# Fitting a minibinder to a VapC toxin

The surface covered by the binder had two neighboring parts: a patch rich in arginine and lysine, and a helix displaying isoleucines among charged side chains. It belonged to a VapC family toxin from a type II toxin-antitoxin system of Pseudomonadota.

Target sequence: MFLLDTNIISELRLLSKNKGNTNVLKWASQYDSRLFYTNATVMMEIYRGILRIERRDEIKASILNEWYNTRVKVLFKDRILNITQNTAEICAKLHIPDPSPENDAWIAASAIEHNLILVTRNTKDFEGLGVKLFNPFL

The 90-residue minibinder met this surface mainly through its second and third helices.

Starting sequence: ITREEVEEELEAVREAKRAYEERGVSGAYLLDVIYYVFAQLADYAPDEPEIRQEIKKYFNYFLENREMPPIEKLEELGEFLESLIERLDQ

The two are predicted to dock like this:
């Protein structure tokens, strides 16, 4: 089972139009979408991105906000992993001996906690954290 | 905004319609295509206020008409894109 990061969820939006990366399409098509998880940190990153766009392009932000509420929330449904005390204890360990980028550590902690493969474009951002990684863009 | 950009979006609308008719894709899939197309049109026209207002009005029309079947929304979007292409040829 897979935990999808922000870049993957954004790429899946493109696949509905046949514009996404062909390797991502091939990978995603092999699996039932019920095997795809994400977490609260990724949802925050998506929504924060929409709020940033709103400052510069209200029309685009309105469109993306509708997609977020009617497609992303519905697609994942009960598969948006919560951040809990157990998640936080795992996340804390990922900052030792060297601090990690804060959101990356929370995402990796969810994947470790639930024994999921973290699916990401930027596997380098997670190297050395002890999380199982897969890059479907390659 | 260019003719080639709008043609690319029209091709996406036509492919989605074919997917619906031939492969039985869901109304939710059609909505994804519709949202993506509107977002792309907004990106193509950052400095064209008349086109941007038209995009906003058309998108809000779809939001207000939630009972309209997604396939009908997709078909109307295709007609809008065709009319936009004709205007860009002038």
């Amino acid at each position: 089972m897979f935990l999808l990061d922000t870049n993957i969820i954004s790429e899946l939006r493109l696949l509905s139009k046949n514009k996404g990366n062909t390797n991502v399409l091939k990978w995603a098509s092999q699996y039932d979408s019920r095997l795809f998880y994400t977490n609260a940190t990724v949802m925050m990153e998506i929504y924060r991105g929409i709020l940033r766009i709103e400052r510069r392009d209200e029309i685009k932000a309105s469109i993306l906000n509708e997609w977020y509420n009617t497609r992303v929330k519905v697609l994942f449904k009960d598969r948006i992993l919560n951040i809990t005390q157990n998640t936080a204890e795992i996340c804390a360990k990922l900052h030792i001996p060297d601090p990690s980028p804060e959101n990356d550590a929370w995402i990796a902690a969810s994947a470790i906690e639930h024994n999921l493969i973290l699916v990401t474009r930027n596997t380098k951002d997670f190297e050395g954290l002890g999380v199982k990684l897969f890059n479907p863009f390659l | 905004i260019t003719r080639e950009e709008v043609e690319e979006e029209l091709e996406a609308v036509r492919e989605a319609k074919r997917a619906y008719e031939e492969r039985g894709v869901s109304g939710a899939y059609l909505l994804d295509v519709i949202y993506y197309v509107f977002a792309q049109l907004a990106d193509y026209a950052p400095d064209e206020p008349e086109i941007r207002q038209e995009i906003k009005k058309y998108f809000n029309y779809f939001l207000e008409n939630r009972e309209m079947p997604p396939i009908e929304k997709l078909e109307e979007l295709g007609e809008f894109l065709e009319s936009l292409i004709e205007r860009l040829d002038q």

All structures and binding outcomes here were computed from models, not measured. Each design added mutations to the reference, the best design so far, which was initially the starting sequence. Mutations always refer to the binder.

## The target helix and the basic patch

The first design, V6A/K56M/F59N, was predicted to bind more weakly. Binder K56 had rested on target I59, and binder F59 on target S62, I63 and E66, while binder V6 had no stable contact. The mutant could not be placed reliably, leaving its new contacts unknown.

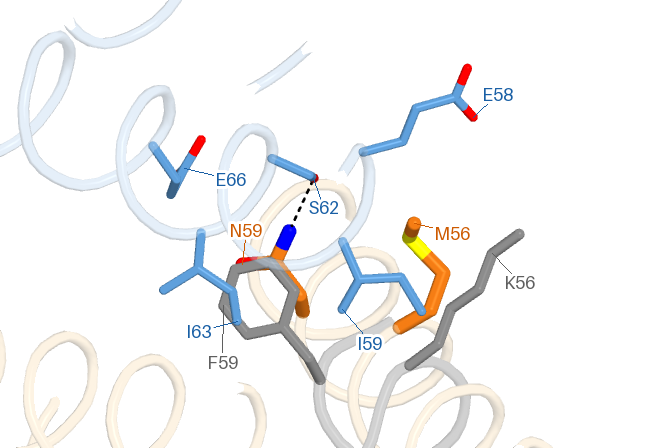
F59N and K56M near target I59, S62, I63 and E66, with old side chains gray, new ones orange and target residues blue. In every panel, a dashed line is a polar contact in that particular model; only those that persist from model to model count as bonds in the text.

With R52K/R66M, the modelled interface deteriorated sharply. These arginines had formed salt bridges with target D57 and E66, respectively. No dependable structure emerged, but lysine has less reach and methionine no charge, so both bridges may have suffered.

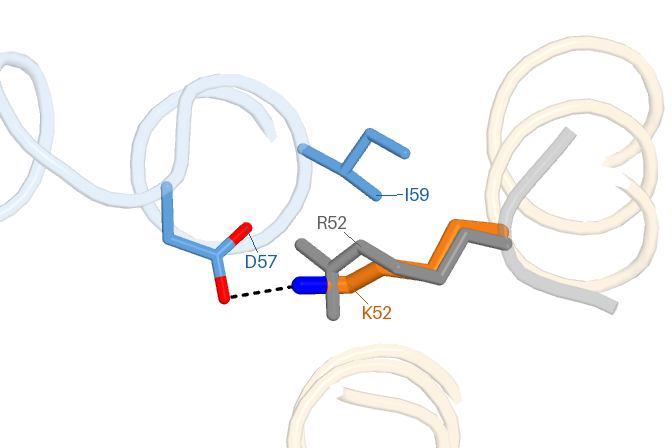
R52K beside target D57 and I59.

Y36Q/Q40W was far less likely to bind, by the model. Binder Y36, on helix 2, had lain against target R13, L14 and K17, whereas binder Q40 only grazed that lysine. Losing the tyrosine ring or adding a bulky tryptophan could have been responsible, but the new pose was too uncertain to tell.

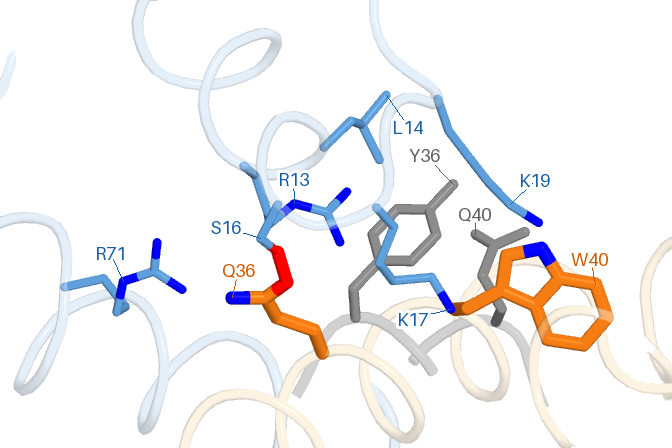
Y36Q and Q40W near target R13, L14 and K17.

A12G/L63P was inferior by the score. Binder A12 had touched target K17, while the glycine merely brushed target S16. Binder P63 retained leucine's contact with target E66, but binder K56 lost target I59. Glycine and proline both tend to destabilize helices, a plausible cost here.

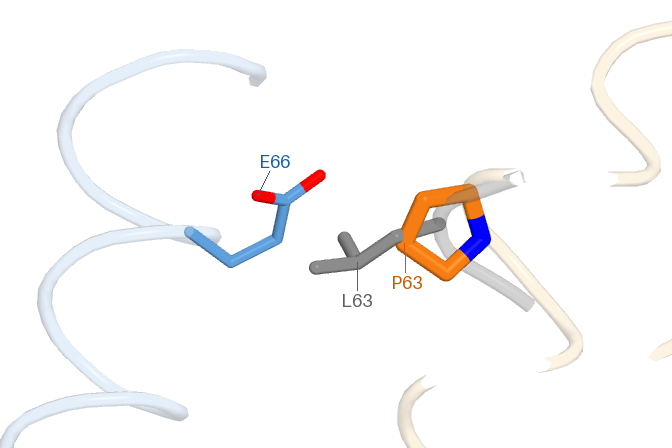
L63P beside target E66, with the old binder overlaid on the new pose.

Y29H/Y36E/L63K was predicted to bind more tightly and became the reference. Binder E36 replaced aromatic packing with a salt bridge to target R13 while still touching target K17, a sensible match for a basic patch. Binder H29 gave up tyrosine's hydrogen bond to the target S16 backbone, binder K63 stayed against target E66, and binder R66 gained target T70. The new charge pair was a likely contributor, although it was not isolated.

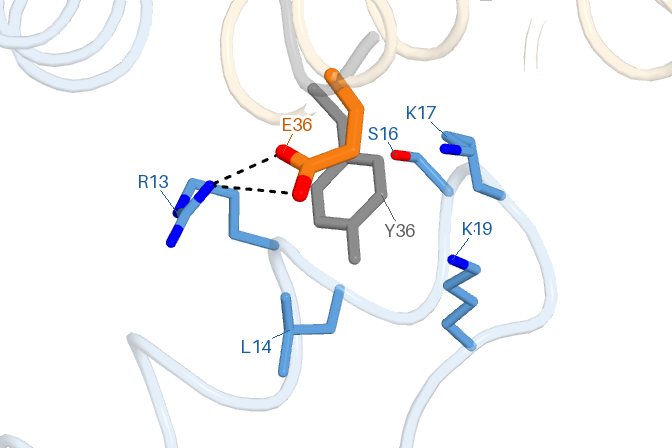
Y36E facing target R13, L14 and K17.

## The acidic side chains of helix 2

The modelled interface deteriorated with D32E/K63I. The longer binder E32 kept the salt bridge to target R71, reached target S16 and hydrogen-bonded to target W67. Binder I63 still met target E66, though without lysine's complementary charge, and binder R66 lost target T70. Added contacts did not guarantee a better prediction.

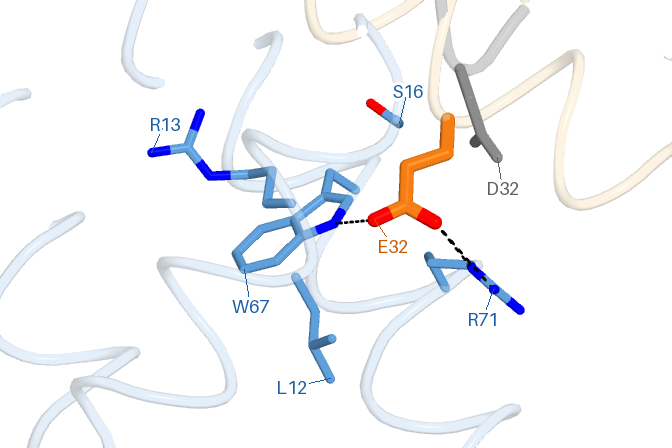
D32E among target S16, W67 and R71.

E36D/F59N was predicted to bind much more weakly. Locally, little looked amiss: binder D36 paired with target K17 as well as R13, and binder N59 hydrogen-bonded to target S62, though it lacked phenylalanine's contact with target E66. Elsewhere, salt bridges from binder E8 to target K19 and from binder R66 to target E66 disappeared. The shorter side chains may have shifted how the binder sat.

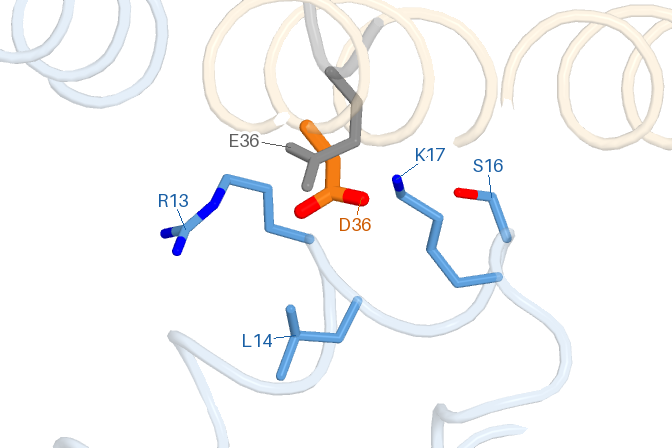
E36D beside target R13 and K17.

## The hydrophobic center and its charged rim

F38W/D43R was far inferior by the score. Binder F38 had covered target I63, and binder D43 had formed a salt bridge with target K60. Without a trustworthy mutant structure, crowding by tryptophan and repulsion between arginine and that lysine remained only possibilities.

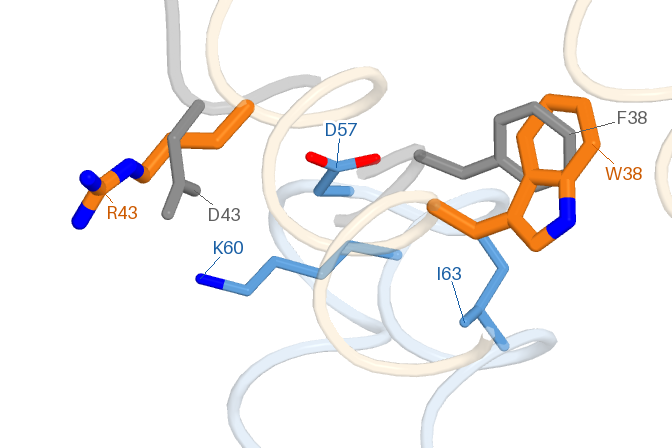
D43R and F38W near target D57, K60 and I63.

V37F/D43P/R66Y made binding much less likely, by the model, and yielded no reliable placement. Binder V37 had touched target K17, while binder D43 and R66 had paired with target K60 and E66. Removing both charges and putting proline into helix 2 offered several possible causes.

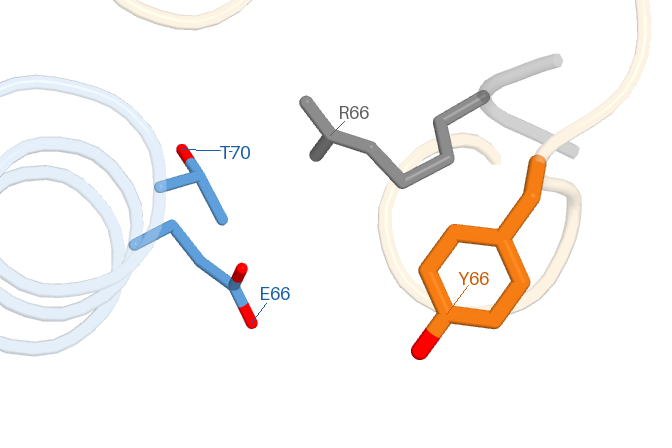
R66Y beside target E66 and T70.

Under Y35M/F38G, the modelled interface deteriorated greatly. The binder's Y35 and F38 had leaned on target E66 and I63, respectively. The new arrangement was uncertain, but removing both rings probably hollowed out the center, and glycine may have loosened the helix.

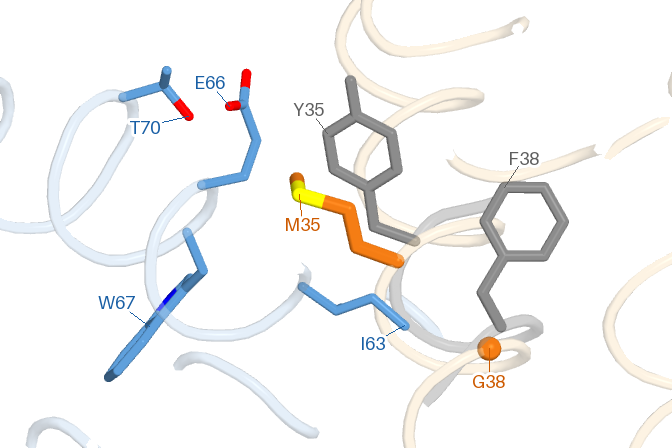
Y35M and F38G opposite target I63, E66 and W67.

For Y35R/A39E, predicted binding was far weaker. The mutations replaced the ring lying on target E66 and a small alanine that skimmed target I63. No convincing pose resulted, perhaps because charged groups are costly to bury near that isoleucine.

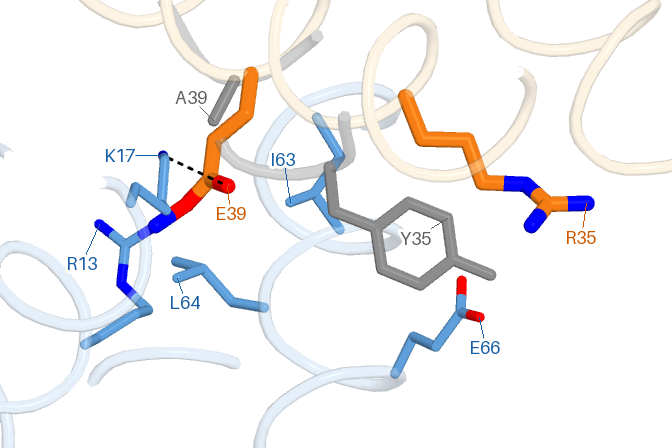
A39E and Y35R near target I63, L64 and E66.

## Helix 3 and its surroundings

P46E/F59N was superior by the score and was carried forward. Binder position 46, in a loop, made no lasting contact before or after. Binder N59 traded phenylalanine's broad packing for hydrogen bonds to the side chain and backbone of target S62, while still touching target I63. Binder L31, D32 and Y35 also gained contacts with target T70, W67 and I63, respectively. F59N had appeared in two losing designs, so the accompanying mutations evidently mattered.

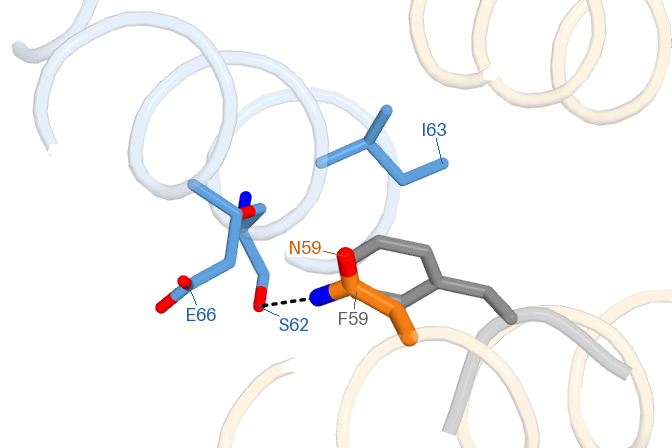
F59N beside target S62, I63 and E66.

With F38L/K56M, the modelled interface improved, giving a new reference. Binder L38 preserved the contact with target I63 using a smaller hydrophobic group. Binder M56 kept target I59 and added target S62. An uncharged, flexible chain plausibly suited that isoleucine, although K56M had also been in the unsuccessful first design and neither mutation was tested alone.

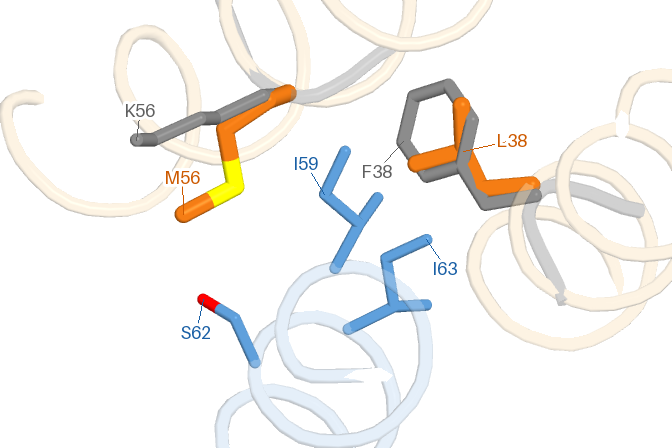
K56M and F38L against target I59, S62 and I63.

I1M/E48N/F62L was more likely to bind, by the model, and took over as the reference. None of these positions steadily touched the target in either form. Binder L31 gained target R71 and binder E36 gained target L14, suggesting a small readjustment, but contacts at the mutated sites did not explain the result.

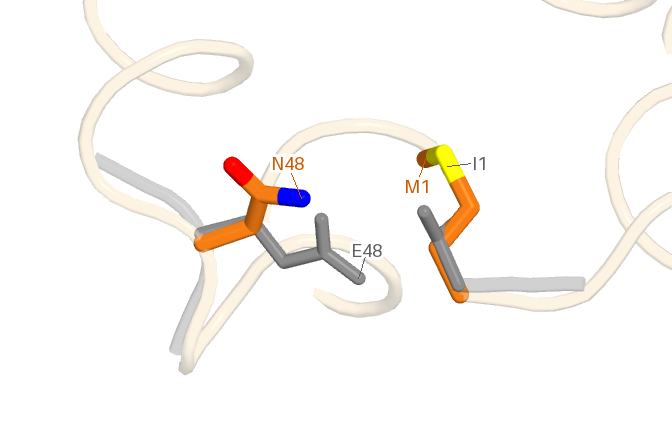
I1M and E48N, with no target residue close enough to draw.

## Across both target patches

V6A/H29Y/M56K proved inferior by the score. Binder H29 had by then settled against target S16, and tyrosine restored the backbone hydrogen bond there. However, binder K56 lacked methionine's contact with target S62, and binder E36 lost target L14. Binder position 6 remained off the interface, though an indirect effect was possible.

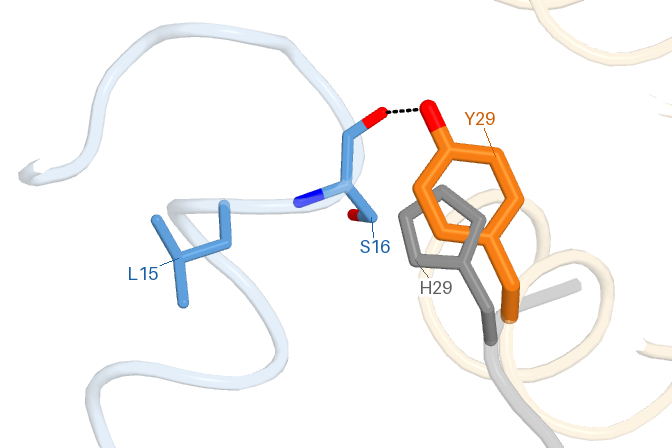
H29Y beside target L15 and S16.

E36Y/N59F was predicted to bind far more weakly. Both rings regained their original packing, at the expense of the salt bridge to target R13 and the hydrogen bonds to target S62. Binder A28, D32 and R66 also lost contacts with target R71, R13 and T70, respectively. In this setting, specific polar pairing seemed more valuable than aromatic coverage.

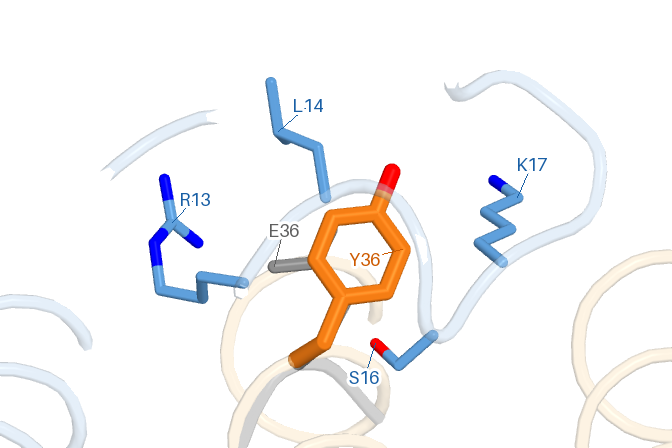
E36Y facing target R13, L14 and K17.

With E36Y/M56K/K63V, the modelled interface deteriorated severely. Binder Y36 again packed against target R13 without a salt bridge, binder K56 lost target S62, and binder V63 met target E66 with no complementary charge. Binder L31 also left target R71. A second large loss involving E36Y pointed toward the glutamate's importance without proving it.

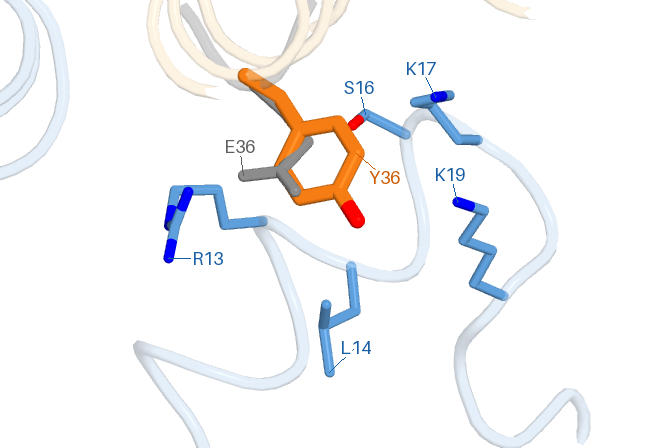
E36Y near target R13, K17 and K19.

## The whole interface

The best design was the reference established by I1M/E48N/F62L, which also carried Y29H/Y36E/L63K, P46E/F59N and F38L/K56M. It was predicted to bind much more tightly than the starting design, with a confidently modelled interface.

Final sequence: MTREEVEEELEAVREAKRAYEERGVSGAHLLDVIYEVLAQLADYAEDNPEIRQEIMKYNNYLKENREMPPIEKLEELGEFLESLIERLDQ

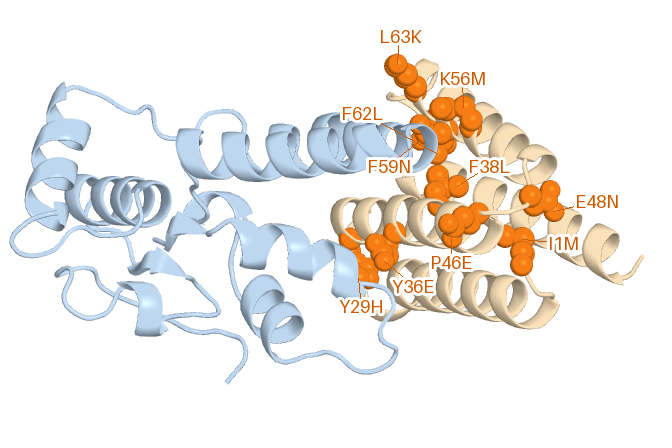
The final complex, with the target pale blue, the binder pale orange and side chains that differ from the start as orange spheres.

The predictions favored acidic side chains along binder helix 2: D32 for target R71 and W67, E36 for target R13, and D43 for target K60. They also favored keeping binder R52 and R66 opposite target D57 and E66, with binder K63 beside the latter. In the center, the preferred arrangement placed the binder's aromatic Y35 and hydrophobic L38 on target I63, binder M56 on target I59, and the amide of binder N59 within hydrogen-bonding reach of target S62.

Designs fared worse in the model when they put glycine or proline into interface helices, removed paired charges, changed the length of the acids at binder positions 32 and 36, or added bulk or charge at binder positions 35, 38 and 39. Because mutations always came in groups, these preferences applied most securely in combination.